Side-chain swaps in a minibinder against an acidic PepSY-like protein

One glutamate on a strand of the target lay within reach of three side chains of the starting binder: a histidine, an arginine and a methionine. Around it spread a sheet rich in other glutamates, followed by a charged C-terminal tail. The target was a putative beta-lactamase-inhibitor-like, PepSY-like protein from Bacteroidota, and the binder was a three-helix design of 71 residues. All structures and effects on binding described here were computed, not measured.

Target sequence: MKFTMLFFVLALSSGYAQAQKLKESEVPAAVKSAFAKRFPAVKQATWSKENATAFEAEFAVNHLEQSANFDAAGTWLATETEIKKGDLPSAVQATLSKEFAGYKIEEAEKAETSTGVFYEVEVEKGKTTYEIQISPEGKVLSKKEEKEGAEKD

Starting binder sequence: QKPLNEDQQHSLRMMRKFLKREARNPRKGPGGERAERQLKKLEKMLKRHPNNPQAQELYQQVQERIALYKQ

Folding the sequences together gives this model.
């Protein structure tokens, strides 16, 4: 069937990995310097190119996964930190319990950016999954349903 | 062929995050159920975008995760 023909996935998977992952020597010196200054205790990170203008470091602190994004000049853009659902601010937990009653929290991250902090939470009920951005005060900033590929062309 | 739209790109991002978390902390029951749903979504996406490399890679990774959970 079609997926048998897609066994070229090995070559395409390699292309994806090559396009996204970077060796440390391929990371601009300004980015490595900014990373070391902001995360001095981190000894190892996996680097990738998030897009044409952003470099991403993935690493762990105290067994929690984090990522940090920088531009080529070493400007810090964002840090995302995995958090446990019980560590979400009480106002955020209250909003989720009220507005998404019956949904299970599948993932939570704290996002720190130059303009502020928000929480990114995935909630699921049956076949419905939302990615929700919520302020520390519990205000829903964004709600986006994970859709099956509905675009037909 | 056409590029993925924003909703499709967002869906792949969520699947990638899920797989990373499951690799670090496997949750055989709940993780397996979500992986099965992701596989069906990827099958539909690949029907319309058969040569998309990100969807092809994720399809293989989700299949591998499901196989691990059935052992």
């Amino acid at each position: 069937m079609k997926f048998t023909m897609l066994f070229f996935v090995l070559a395409l998977s390699s292309g994806y990995a090559q396009a996204q992952k970077l060796k440390e020597s391929e990371v601009p010196a300004a980015v490595k310097s900014a990373f070391a200054k902001r995360f001095p205790a981190v000894k190892q990170a996996t680097w990738s190119k998030e897009n044409a203008t952003a470099f991403e470091a993935e690493f762990a602190v105290n067994h929690l996964e984090q990522s940090a994004n920088f531009d080529a000049a070493g400007t810090w853009l964002a840090t995302e930190t995995e958090i446990k659902k019980g560590d979400l601010p009480s106002a955020v937990q209250a909003t989720l319990s009220k507005e998404f009653a019956g949904y299970k929290i599948e993932e939570a991250e704290k996002a720190e950016t130059s303009t502020g902090v928000f929480y990114e939470v995935e909630v699921e009920k049956g076949k419905t999954t939302y990615e929700i951005q919520i302020s520390p005060e519990g205000k829903v900033l964004s709600k986006k349903e994970e859709k099956e590929g509905a675009e037909k062309d | 062929q056409k590029p993925l739209n924003e909703d499709q790109q967002h869906s792949l991002r969520m699947m990638r995050k899920f797989l990373k978390r499951e690799a670090r902390n496997p949750r055989k029951g709940p993780g397996g159920e979500r992986a099965e749903r992701q596989l069906k979504k990827l099958e539909k996406m690949l029907k319309r975008h058969p040569n998309n490399p990100q969807a092809q890679e994720l399809y293989q990774q989700v299949q591998e995760r499901i196989a691990l959970y059935k052992q």

That glutamate was Glu131. The binder's first helix ran across it and its acidic neighbours, while the second reached toward the tail, from Glu146 to Asp153. Each variant was made from, and compared with, the working design, meaning the best found up to that point.

With N5H and E43P in place, the binder was predicted to underperform the starting design. Asn5, in its opening loop, had hydrogen-bonded to target Glu151, whereas Glu43 in helix 2 had no steady partner. The variant could not be placed reliably, so a lost hydrogen bond and a helix disturbed by proline both remained possible causes.

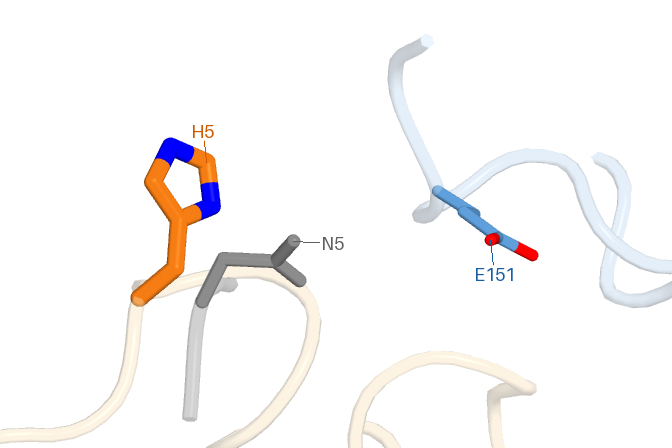
The N5H swap near target Glu151, with the old side chain gray, the new one orange and the target blue. Dashes in these pictures mark polar contacts in a single prediction; the text follows the consensus of the predictions, so the two can differ.

Predicted affinity following N5P alone was also lower, again without a trustworthy pose. Proline lacks the side-chain amide that had reached target Glu151, and both variants were consistent with a preference for asparagine in this loop.

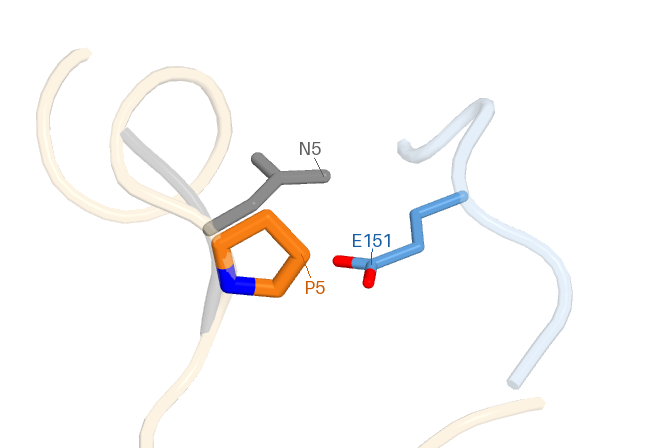
N5P near target Glu151, with the variant laid onto the earlier pose.

The H10F swap strengthened modelled binding and was carried forward. His10 in helix 1 had hydrogen-bonded to target Glu131 and rested against it and Lys144. Phenylalanine gave up the bond but extended the packing to Glu145 and Glu146, perhaps because its larger ring could cover more of their nonpolar stems. As the pose shifted, binder Arg48 gained a salt bridge to target Asp153, and binder Lys17 lost one to Glu109.

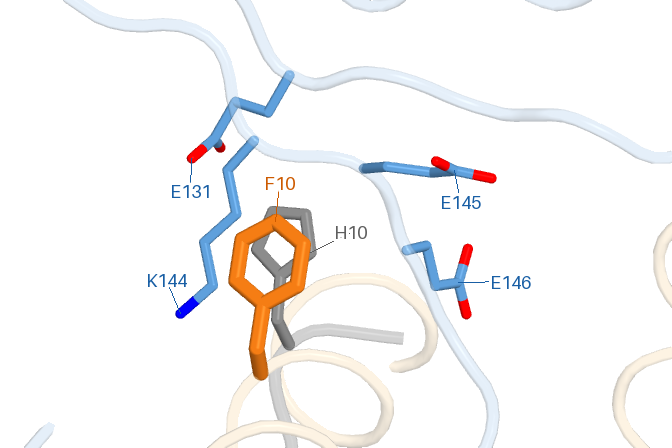
H10F among target Glu131, Lys144, Glu145 and Glu146.

With R34S, R48Q and Q63S, the binder was predicted to fall far short of the working design. In helix 2, Arg34 had paired with target Glu122 and Arg48 with Asp153, while Gln63 in helix 3 had no lasting contact. No dependable pose emerged. Removing two positive charges from an acidic interface was a plausible cause, though the swaps could not be judged separately.

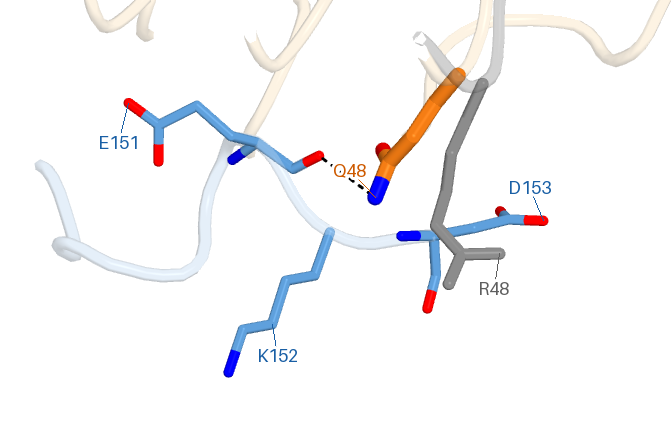
R48Q beside target Glu151, Lys152 and Asp153.

Computed affinity following S11A turned out higher, and the swap was kept. Ser11 in helix 1 had hydrogen-bonded to target Glu146 and packed against it, whereas alanine only grazed Glu146 and Lys147. Elsewhere, binder Asn5 gained a hydrogen bond to the backbone of target Gly149, and binder Asp7 and Lys44 settled against target Lys147 and Glu148, respectively. These contacts, perhaps with alanine's preference for helices, may have outweighed the lost bond.

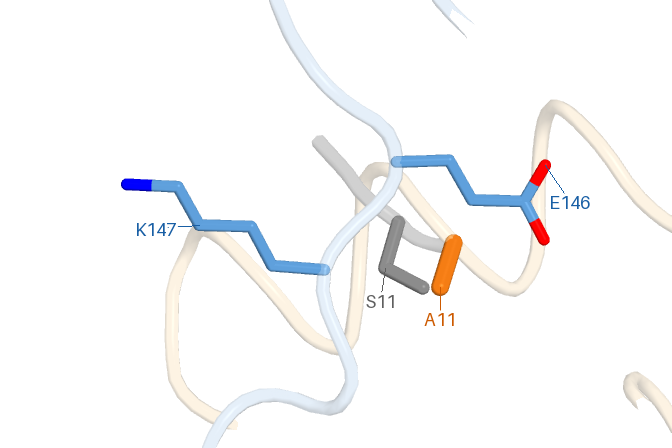
S11A beside target Glu146 and Lys147.

The R48L swap weakened predicted binding. Leucine lay against target Lys152 and Asp153 but could not reproduce arginine's salt bridge to the latter. The binder moved, and its Asn5 and Gln8 lost hydrogen bonds to the target backbone around Gly149 and Ala150. New tail contacts from binder Asn5 and Asp7 apparently did not compensate, suggesting that arginine helped hold the tail in a favorable position.

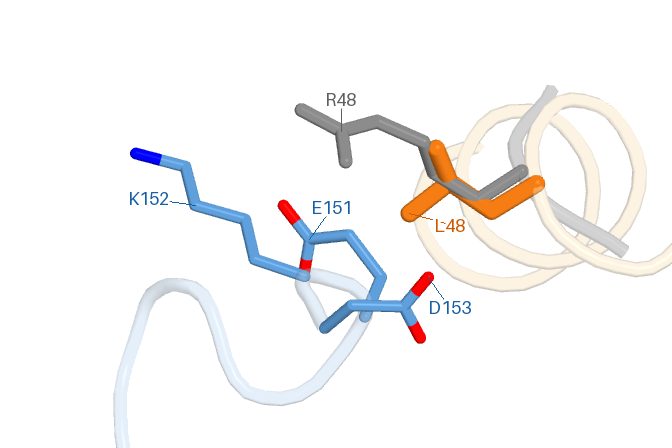
R48L beside target Glu151, Lys152 and Asp153.

Carrying M14I, K17Q and R48Q, the binder was modelled as much weaker than the working design. In helix 1, Met14 had lain across target Glu122, Glu131 and Glu146, and Lys17 had paired with Glu120 and Glu131. The variant put a branched side chain in place of flexible methionine and removed the charges of both Lys17 and Arg48. Any of these could have mattered, and its position on the target was too uncertain to say which.

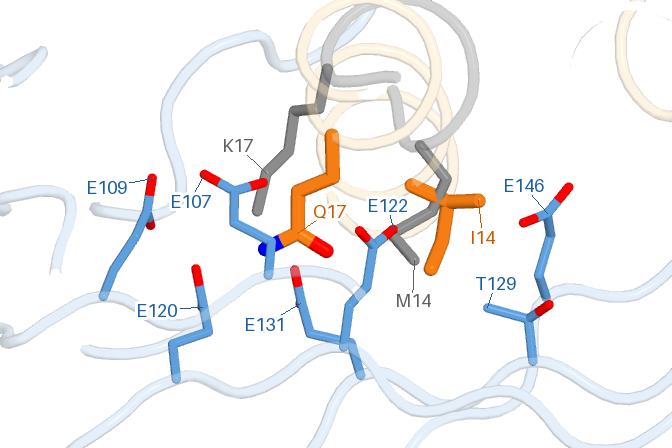
K17Q and M14I laid onto the earlier pose, among target residues including Glu120, Glu122, Glu131 and Glu146.

Predicted affinity following Q8K and R34M was far lower. Gln8 in helix 1 had hydrogen-bonded to target Glu151 and the Gly149 backbone, while binder Arg34 had bridged Glu122 and Glu146. Methionine cannot form salt bridges, and lysine lacks glutamine's amide geometry, but without a reliable pose neither explanation could be confirmed.

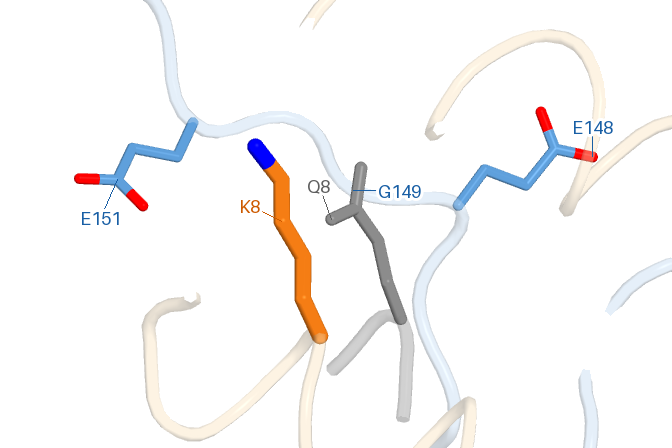
Q8K near target Glu148, Gly149 and Glu151.

Together, F10H, K41V and R65Q strengthened computed binding, and all three entered the working design. The restored His10 regained its hydrogen bond to target Glu131, with narrower packing. In helix 2, Lys41 had paired with target Glu146, whereas valine nestled against Lys147, Gly149 and Ala150, a stretch whose small residues may suit a compact nonpolar group. Position 65 in helix 3 had no steady contact before or after. The pose shifted, adding a salt bridge from binder Arg13 to target Glu80 but bringing binder Asp7 near the like-charged Glu148. No single swap could be credited, so histidine had not been shown to beat phenylalanine.

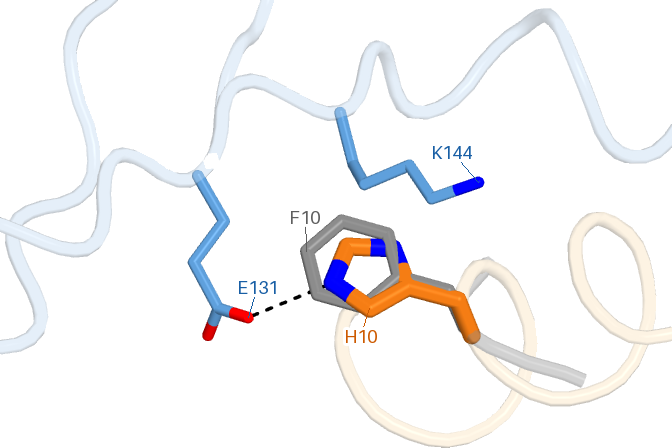
F10H beside target Glu131 and Lys144, with the earlier binder laid onto the variant's pose.

With L68K in place, the binder was predicted to roughly match the working design, and the swap was not adopted. Neither leucine nor lysine at this helix 3 position engaged the target, so the extra positive charge apparently had nothing to pair with.

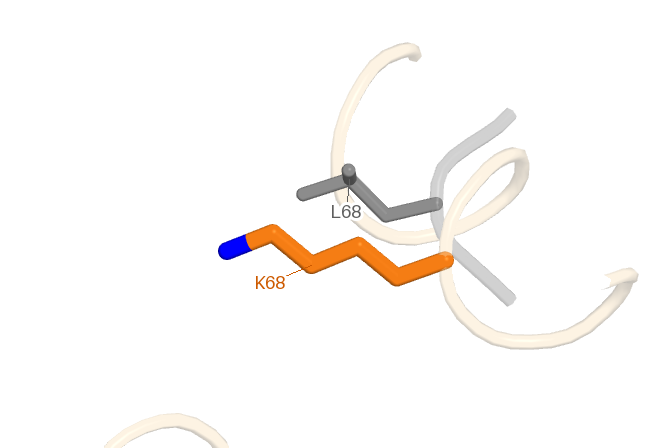
L68K, with no target residue close enough to be drawn.

Modelled affinity following R13L, R24Y and E57Q dropped steeply. In helix 1, Arg13 had formed salt bridges with target Glu80, Glu120 and Glu131, and Arg24 with Glu82. Neither replacement kept a steady contact in the altered pose. Gln57 in helix 3 gained a hydrogen bond to target Gln18, which probably fell well short of replacing the charge pairs.

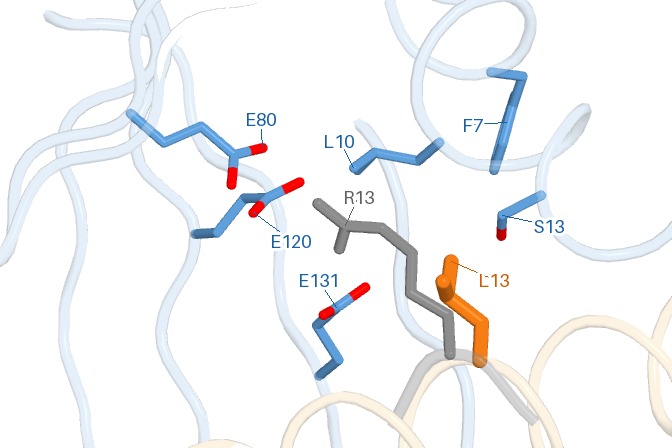
R13L with target Glu80, Glu120 and Glu131, alongside target Phe7, Leu10 and Ser13.

The combination of K2Y, K20D and R48K weakened predicted binding. Lys2 in the opening loop had paired with target Asp153, but tyrosine found no partner. At position 20 in helix 1, aspartate turned a salt bridge with target Glu58 into a meeting of like charges. Binder Lys48 touched Asp153 in the shifted pose but lacked arginine's hydrogen bond to the Ala150 backbone. Each change could have contributed.

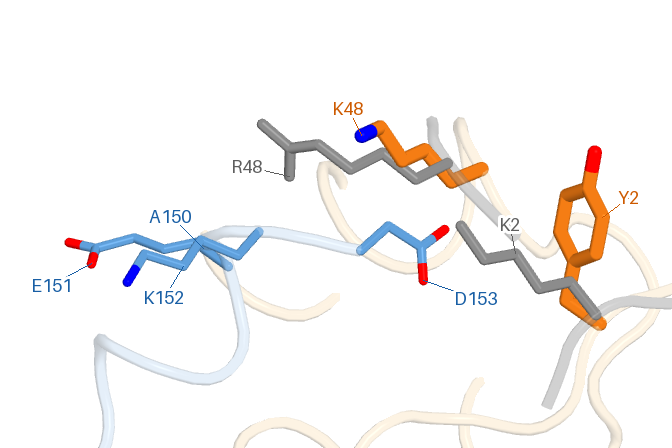
R48K and K2Y near target Ala150, Glu151, Lys152 and Asp153.

With D7H and R37Q, the variant was predicted to outbind the working design, which it replaced. Asp7 in helix 1 had paired with target Lys144 but sat close to the acidic Glu148 and Glu151; histidine instead hydrogen-bonded to Glu148. Arg37 in helix 2 had engaged target Glu124 and Lys127, whereas glutamine only brushed Lys127 and Lys147. The binder resettled, its Glu6 taking over the salt bridge to Lys144, and its Glu33 and Arg34 packing against target Gly126 and Glu124. Either relief of repulsion or this repositioning could have explained the gain.

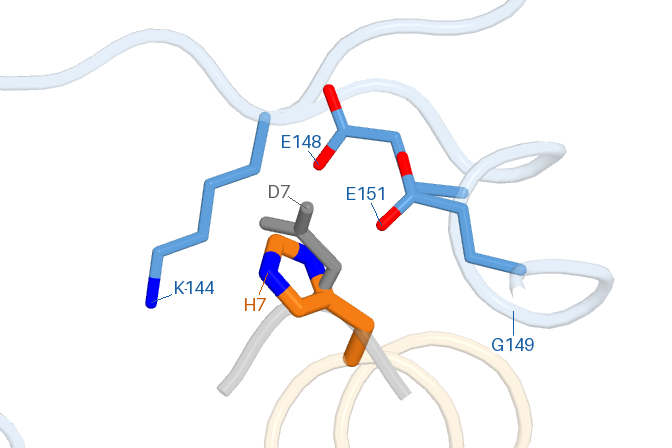
D7H among target Lys144, Glu148, Gly149 and Glu151.

Computed affinity following H7R, E33Y and R34H turned out far lower. The swaps replaced the histidine bonded to target Glu148, the helix 2 glutamate resting on Gly126 and Lys127, and an arginine that by then bridged Glu122, Glu124 and Glu146. No clear binding arrangement was found. Histidine, shorter and mostly uncharged, seemed a poor substitute for Arg34. Every variant lacking that arginine had suffered a large predicted loss, although always with other swaps present.

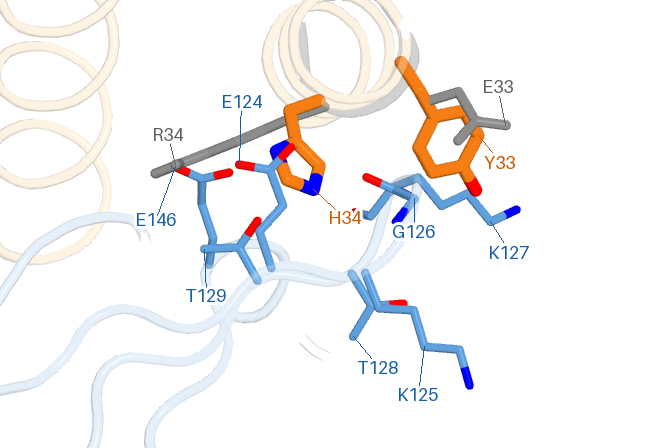
R34H and E33Y laid onto the earlier pose, near target Glu124 through Thr129 and Glu146.

The reversal H7D left predicted binding about as it was, and His7 was retained. Aspartate again lay near the like charge of target Glu148, and binder Glu6 lost its salt bridge to Lys144, but binder Arg48 gained one to Asp153. Since this variant still carried Gln37, the earlier gain probably owed more to R37Q than to relief of repulsion at position 7.

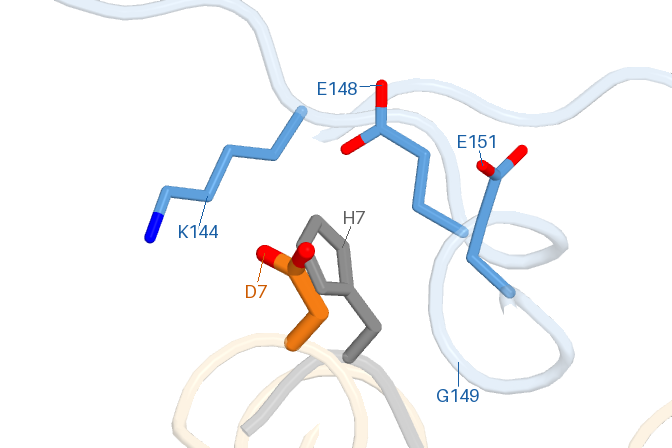
H7D among target Lys144, Glu148, Gly149 and Glu151.

With N5H, R16L and K17N, the binder was predicted to trail the working design by a wide margin. Asn5 had by then only skimmed the target's tail, Arg16 in helix 1 had no stable partner, and Lys17 had paired with target Glu109. The variant could not be positioned with confidence. Loss of the lysine's charge was one candidate, but the contacts did not fully explain so large a fall.

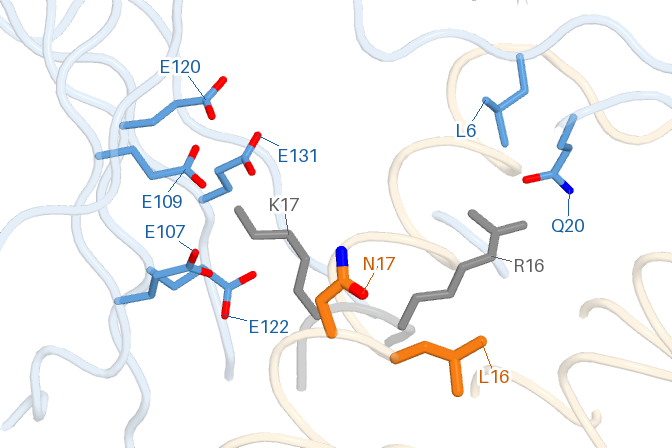
K17N and R16L laid onto the earlier pose, near target residues including Glu107, Glu109, Glu120 and Glu122.

The best design overall carried D7H, S11A, R37Q, K41V and R65Q, with position 10 back at its original histidine. It was predicted to bind far better than the starting design, and its interface was modelled with confidence.

Final binder sequence: QKPLNEHQQHALRMMRKFLKREARNPRKGPGGERAEQQLKVLEKMLKRHPNNPQAQELYQQVQEQIALYKQ

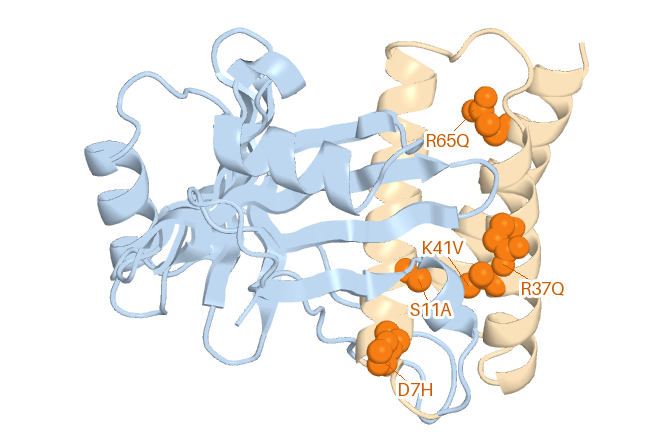
The whole final complex, with the target pale blue, the binder pale orange and side chains that differ from the start as orange spheres.

The predictions favored a binder that met the target's glutamate-rich sheet with long, positive side chains: Arg13, Lys17, Lys20, Arg21 and Arg24 along helix 1, Arg27 in the following loop, and Arg34 in helix 2. Support for these came from modelled contacts and, for some, from combined swaps. Beside target Glu131, binder Met14 supplied flexible packing, and position 10 accommodated either a histidine or a phenylalanine ring. Toward the target's tail, the favored binders had amides at positions 5 and 8, alanine at 11, valine at 41 and arginine at 48, while position 7 tolerated histidine or aspartate.

Positive charge was not favored everywhere, since the best design had neutral residues at 37 and 41, and a lysine away from the interface brought no clear benefit. The predictions argued against stripping the basic side chains that reached several glutamates at once, placing an acid at position 20, replacing Arg48 with leucine, or putting proline at position 5.